# Substitutions in a nanobody designed against a BrnT family toxin

The nanobody covers a surface of a bacterial BrnT family toxin made up of the N-terminal strand, nearby helices and adjoining loops. All structures and effects described here are computed predictions of the interface, not measurements.

Target sequence: MNFEWNELKDQRNYKKHGIFFAEAATALFDPHAIQIPDHDSDSSEERFIALGYSIKSRLLIVVYTIRTYVGKEEVYRIISARKATKTEQKQYEK

Starting nanobody: DVQLVESGGGLVQAGGSLGLSCAASGTIFSLNAMGWYRQAPGKQREMVATSILGGATAYADSAKGRFTISRDNAKNTVYLQMNSLKPEDTAVYYCNYLDFNTDPTVKQYWGQGTQVTVSS

Folding the sequences together gives this model.
Amino acid sequence: MNFEWNELKDQRNYKKHGIFFAEAATALFDPHAIQIPDHDSDSSEERFIALGYSIKSRLLIVVYTIRTYVGKEEVYRIISARKATKTEQKQYEK
Amino acid sequence: DVQLVESGGGLVQAGGSLGLSCAASGTIFSLNAMGWYRQAPGKQREMVATSILGGATAYADSAKGRFTISRDNAKNTVYLQMNSLKPEDTAVYYCNYLDFNTDPTVKQYWGQGTQVTVSS
């Protein structure tokens, strides 16, 4: 998997949620990660939400987009990440 | 604690290539990310490339197709191969280390930086 992110958003996400995007990326490798619909997105670019365990064994919600550059593989652009709520944890355990 | 030592910076002509390395020493744990950031005068620091456990990589838009990050885990060393260099790549390049083994936060370490100057 190839990733990208905006450094300022990474710093803000860490300040707000305690999660670096480098850790958030590891949650996308969880073989049991699930996709959650993003019904409230008003972004012009389609967003995806993953619920998965990071390398630190923390269950995260990771918001990302997928970009394809000409002649290149897909790249996962991380938008935000936070710890999952108890309700979201129950969705993962289902 | 972790100590980071960058090397490989210097002056290069536009279109040229340069390889950077960063060796980590001290208390090294298996769960980490290592990467390269840069800061040009008067600009905010930006991520260039990050090597994440599990073989994942992250690249800035400006680095894609020109820069390659690689890692030697046995030496705790990360490399950045920079090709097709442009004057806008001129910056101080910093090594970054994220320690995922710490609780409750991720501990972050920085090198002192190495200057890369690309002449036109």

Residues are numbered sequentially along each chain, without an antibody numbering scheme. Each round makes one substitution in the best design so far and is compared with that design.

## Round 1: F100H

The main point about F100H is that it is predicted to weaken the interaction greatly. In CDR3, F100 rests against target A22, E23, I55 and K56 and makes a backbone hydrogen bond to K56. With histidine, no reliable pose emerges. The smaller, more polar ring probably suits this largely nonpolar contact poorly, and F100 stays.

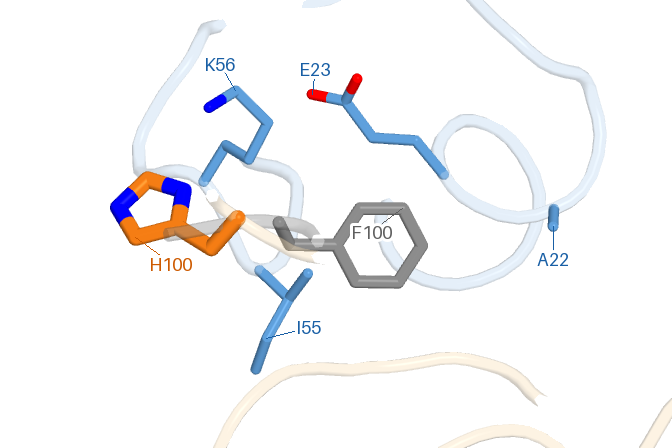
F100H overlaid on the earlier pose, with the old side chain gray, the new one orange, and target A22, E23, I55 and K56 blue. Throughout, dashed lines are the polar contacts of just the one model drawn; only those that persist from model to model count as bonds in the text.

## Round 2: L98F

L98F probably makes a worse binder, according to the prediction. The CDR3 leucine contacts target F20. Phenylalanine also reaches target A22, but binder A56 loses contact with target F3. The larger ring may shift how the nanobody sits, and it is not kept.

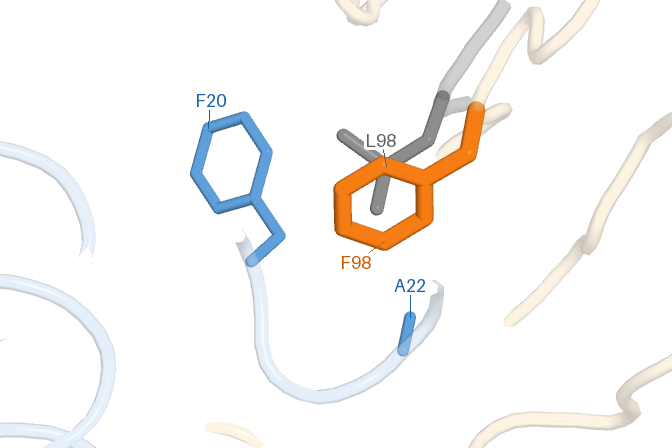
L98F with target F20 and A22.

## Round 3: A56I

A56I leaves predicted affinity about as it is. Like alanine, isoleucine at this CDR2 position lies against target F3 and F29. Binder T50 gains contact with target W5, and binder L53 with target T26, but these additions bring no clear benefit. A56 remains.

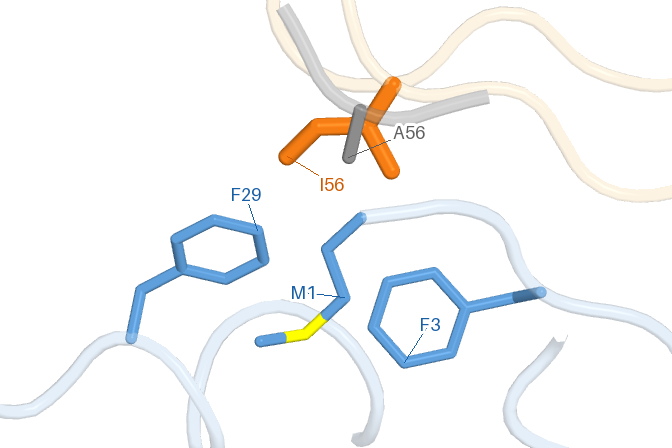
A56I with target M1, F3 and F29.

## Round 4: Q108I

With Q108I, the modelled complex weakens. The CDR3 glutamine only grazes target F20, and the isoleucine variant cannot be placed with confidence. So slight a contact does not explain the loss. Q108 is retained.

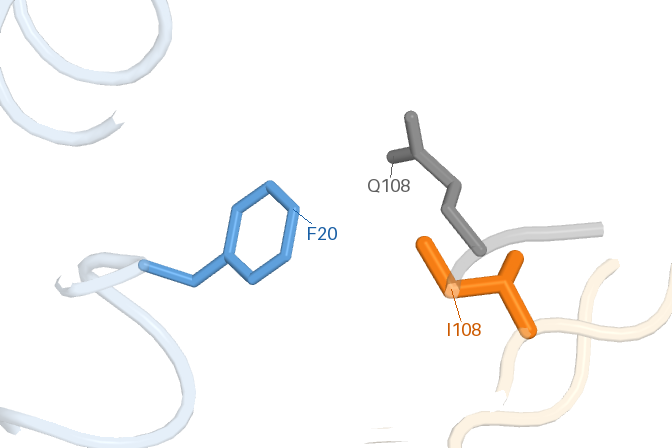
Q108I with target F20.

## Round 5: D103P

The key result for D103P is a much weaker predicted interaction. D103 in CDR3 forms a salt bridge with target K56, whereas the proline variant has no dependable pose. Proline removes the charge and restricts the backbone, and either could be responsible. The substitution is dropped.

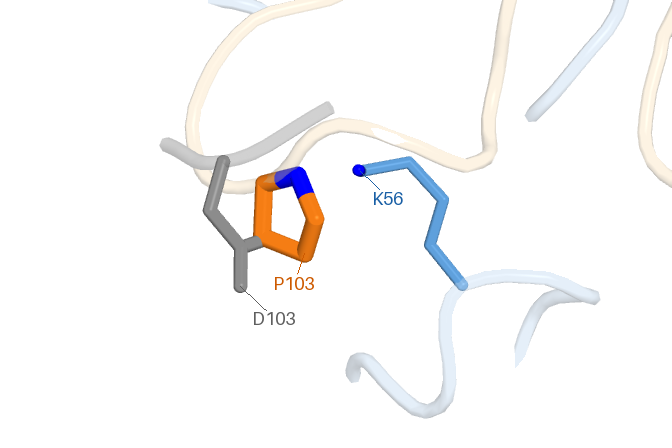
D103P overlaid on the earlier pose, with target K56.

## Round 6: L31R

L31R yields what is predicted to be a much better binder. The CDR1 leucine lies against target I55. Arginine preserves that contact and adds a hydrogen bond to the I55 backbone, plausibly because it combines a long aliphatic stem with a hydrogen-bonding tip.

Elsewhere, framework Y37 leaves target E7, hydrogen-bonds to target D10 and Q11, and settles against Q11. Binder I52 loses target W5, and binder T57 loses its hydrogen bond to target N2. The gain may therefore reflect a wider adjustment of the interface. L31R is carried forward.

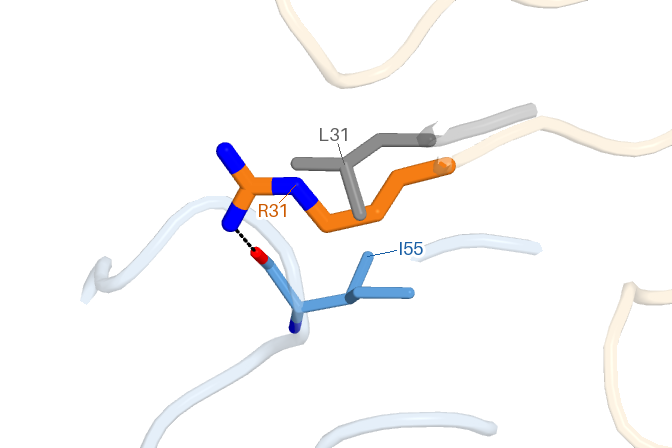
L31R with target I55.

## Round 7: I52F

I52F sharply lowers predicted affinity. I52 in CDR2 now contacts target A22, and phenylalanine extends to target T26 as well. New hydrogen bonds link binder R45 to target Q11 and binder T57 to target N2, while binder V106 meets target E23. However, binder Y37 loses its contacts with target D10 and Q11, suggesting that a different shape at position 52 disturbs the fit farther away. I52 stays.

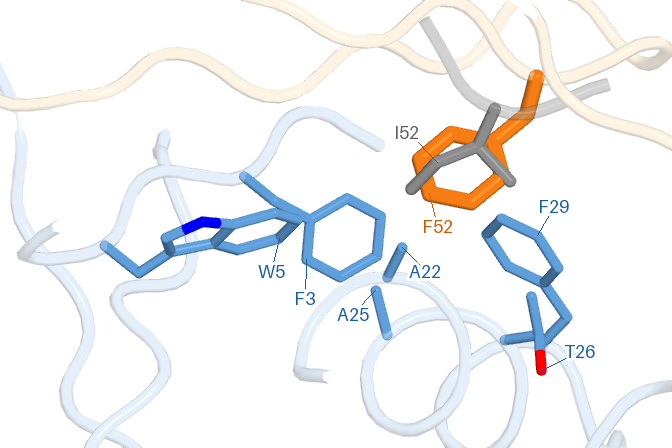
I52F with target F3, W5, A22, A25, T26 and F29.

## Round 8: T105P

Owing to T105P, the computed complex weakens considerably. T105 in CDR3 only brushes target K56, yet the proline variant yields no trustworthy pose. The cause may lie in the loop's conformation more than in that marginal contact. T105 is kept.

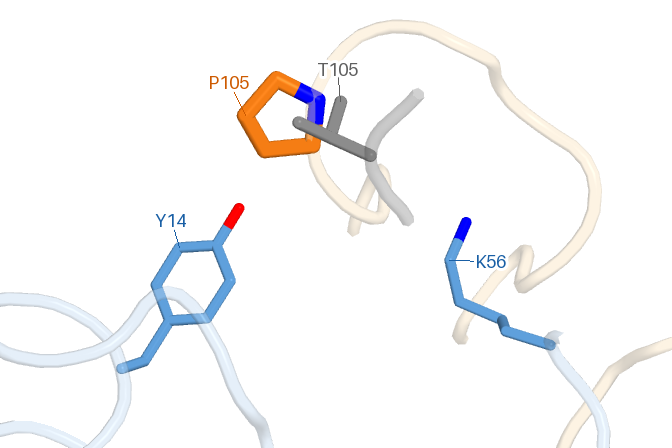
T105P with target Y14 and K56.

## Round 9: A56L

The finding for A56L is a stronger predicted interaction. Leucine keeps alanine's contacts with target F3 and F29. Binder T50 gains target W5, binder L53 gains target T26, and binder T57 recovers its hydrogen bond to target N2, although binder D103 loses its salt bridge with target K56.

Isoleucine brought the same T50 and L53 contacts without a clear gain, so added bulk alone seems insufficient. Leucine's shape may fit the aromatic rings better, though isoleucine was tested before L31R was present. A56L joins L31R in the best design so far.

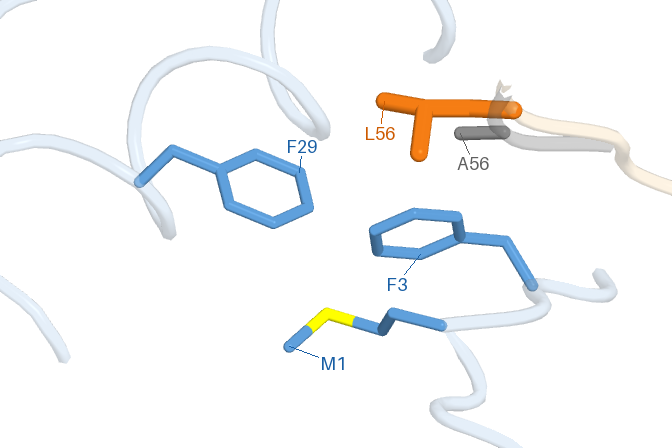
A56L with target M1, F3 and F29.

## Round 10: T105P

T105P, now made alongside L31R and A56L, is expected to give a far worse binder. Here T105 makes a backbone hydrogen bond to target K56, and proline again leaves the pose uncertain. Its rigid ring and missing amide hydrogen probably conflict with the loop geometry in both designs. It is not adopted.

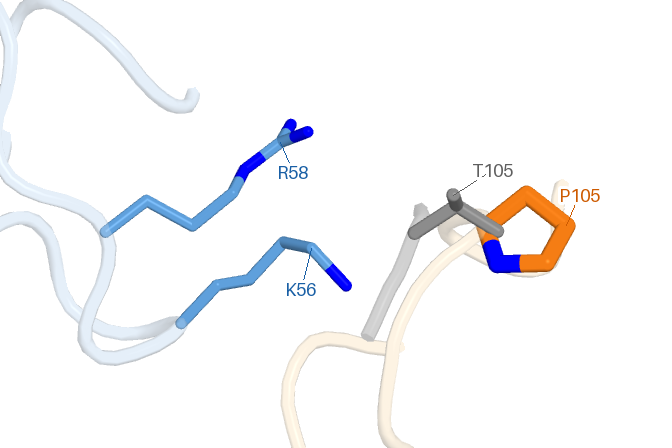
T105P with target K56 and R58.

## Round 11: A58P

A58P greatly reduces predicted affinity. A58 in CDR2 sits against target F3 and W5, between binder T57 and Y59, whose backbones pair with the target's N-terminal strand. No convincing pose is found with proline, which likely distorts this pairing. A58 remains.

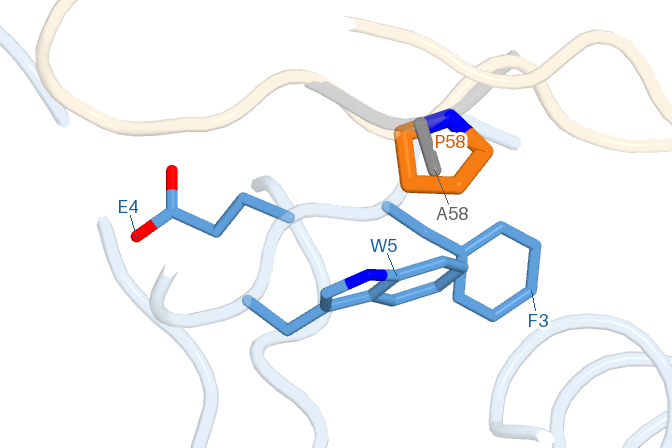
A58P overlaid on the earlier pose, with target F3, E4 and W5.

## Round 12: I52V

As a result of I52V, the modelled complex becomes much weaker. Isoleucine rests on target A22, while the shorter valine only skims A22 and T26. Binder L56 gains contact with target T26, but binder Y37 again loses target D10 and Q11. Since a smaller and a larger side chain both have this effect, position 52 appears to need a close fit. I52 is retained.

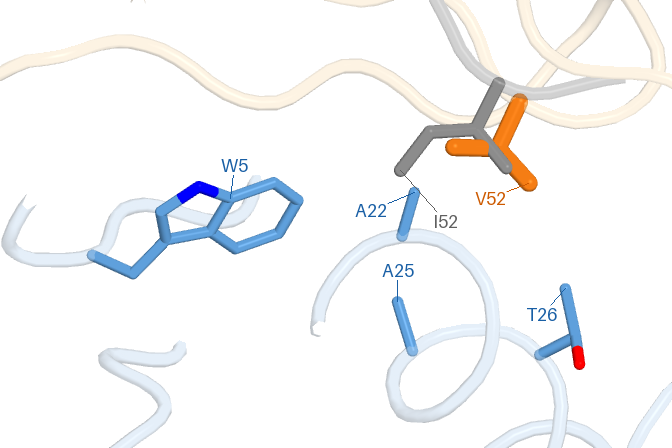
I52V with target W5, A22, A25 and T26.

## Round 13: G55T

The upshot of G55T is an essentially unchanged predicted interaction. Neither glycine nor threonine at this CDR2 position makes lasting contact with the target, which probably explains the tolerance. Binder D103 trades its backbone hydrogen bond to target K56 for a salt bridge with the same residue. G55 stays.

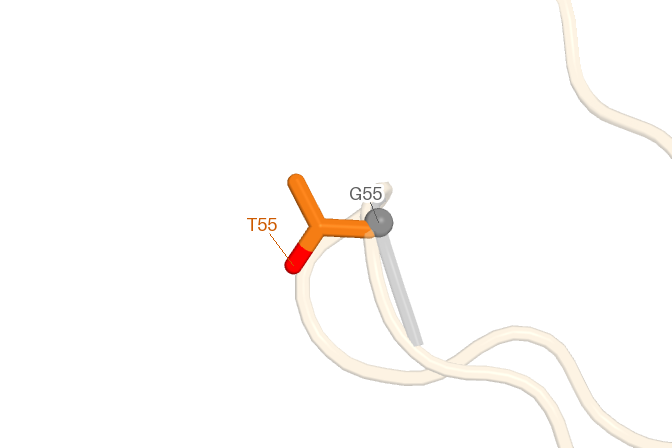
G55T, with no target residue near enough to be drawn.

## Round 14: L98E

L98E is predicted to make a much poorer binder. Leucine offers target F20 a nonpolar partner, whereas the glutamate variant has no reliable pose. A negative charge is probably costly beside that ring and near target E23. Together with L98F, this suggests that both size and polarity matter, and L98 is kept.

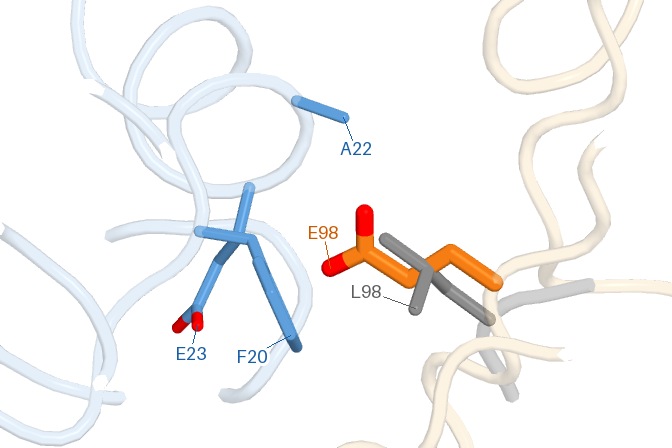
L98E with target F20, A22 and E23.

## Round 15: I52Y

I52Y lowers expected affinity by a large margin. In place of isoleucine's contact with target A22, tyrosine leaves the nanobody without a well-defined pose. This agrees with the narrow shape preference inferred from phenylalanine and valine. I52 remains.

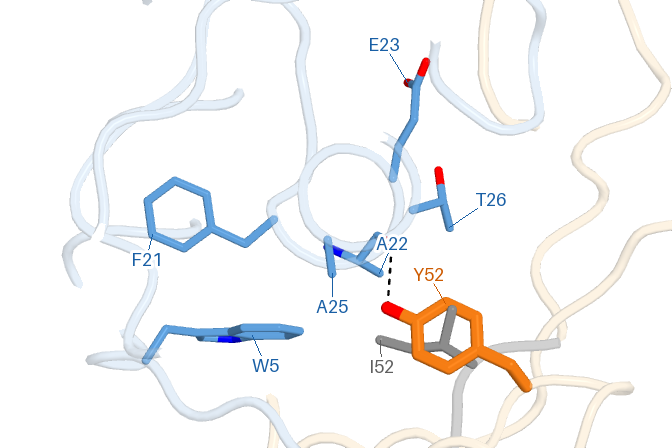
I52Y with target W5, F21, A22, E23, A25 and T26.

## Round 16: Y59P

With Y59P, the predicted complex weakens severely. The backbone of Y59 in CDR2 hydrogen-bonds to the backbones of target F3 and W5. Proline cannot donate a backbone hydrogen bond, which probably explains why the variant cannot be positioned reliably. Y59 stays.

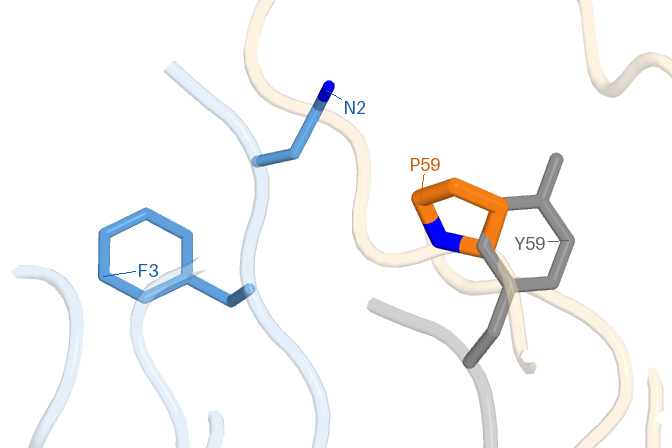
Y59P with target N2 and F3.

## The final design

The best design overall carries L31R and A56L. It is predicted to bind far better than the starting nanobody, and its interface is modelled with confidence.

Final nanobody: DVQLVESGGGLVQAGGSLGLSCAASGTIFSRNAMGWYRQAPGKQREMVATSILGGLTAYADSAKGRFTISRDNAKNTVYLQMNSLKPEDTAVYYCNYLDFNTDPTVKQYWGQGTQVTVSS

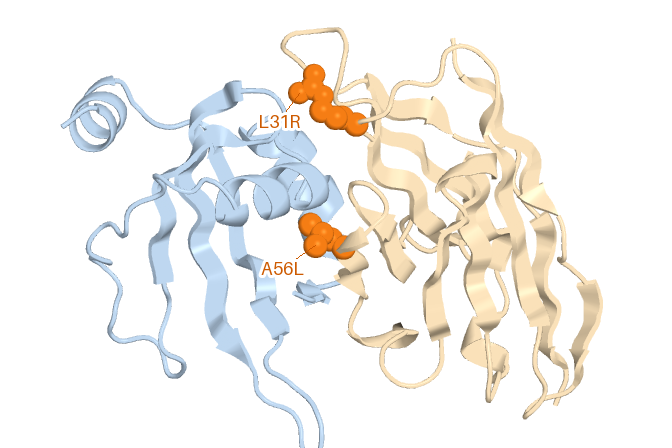
The final complex, with the target pale blue, the nanobody pale orange, and side chains that differ from the start shown as orange spheres.

## What this target wants from a binder

Along the target's N-terminal strand, the predictions favor intact backbone pairing from binder T57 and Y59 to target F3 and W5. They also favor leucine at binder position 56, against target F3 and F29. At binder position 31 they favor arginine, which both contacts target I55 and hydrogen-bonds to its backbone.

Around target F20, A22 and the I55–K56 loop, the predictions favor closely fitted nonpolar side chains on the binder: isoleucine at 52, leucine at 98 and phenylalanine at 100. Hydrogen bonds from binder Y37 to target D10 and Q11 accompany the better designs, although Y37 itself is never substituted. Binder position 55 tolerates threonine.

The changes to avoid, by these predictions, are proline at binder positions 58, 59, 103 and 105, valine or aromatic rings at 52, phenylalanine or glutamate at 98, histidine at 100 and isoleucine at 108.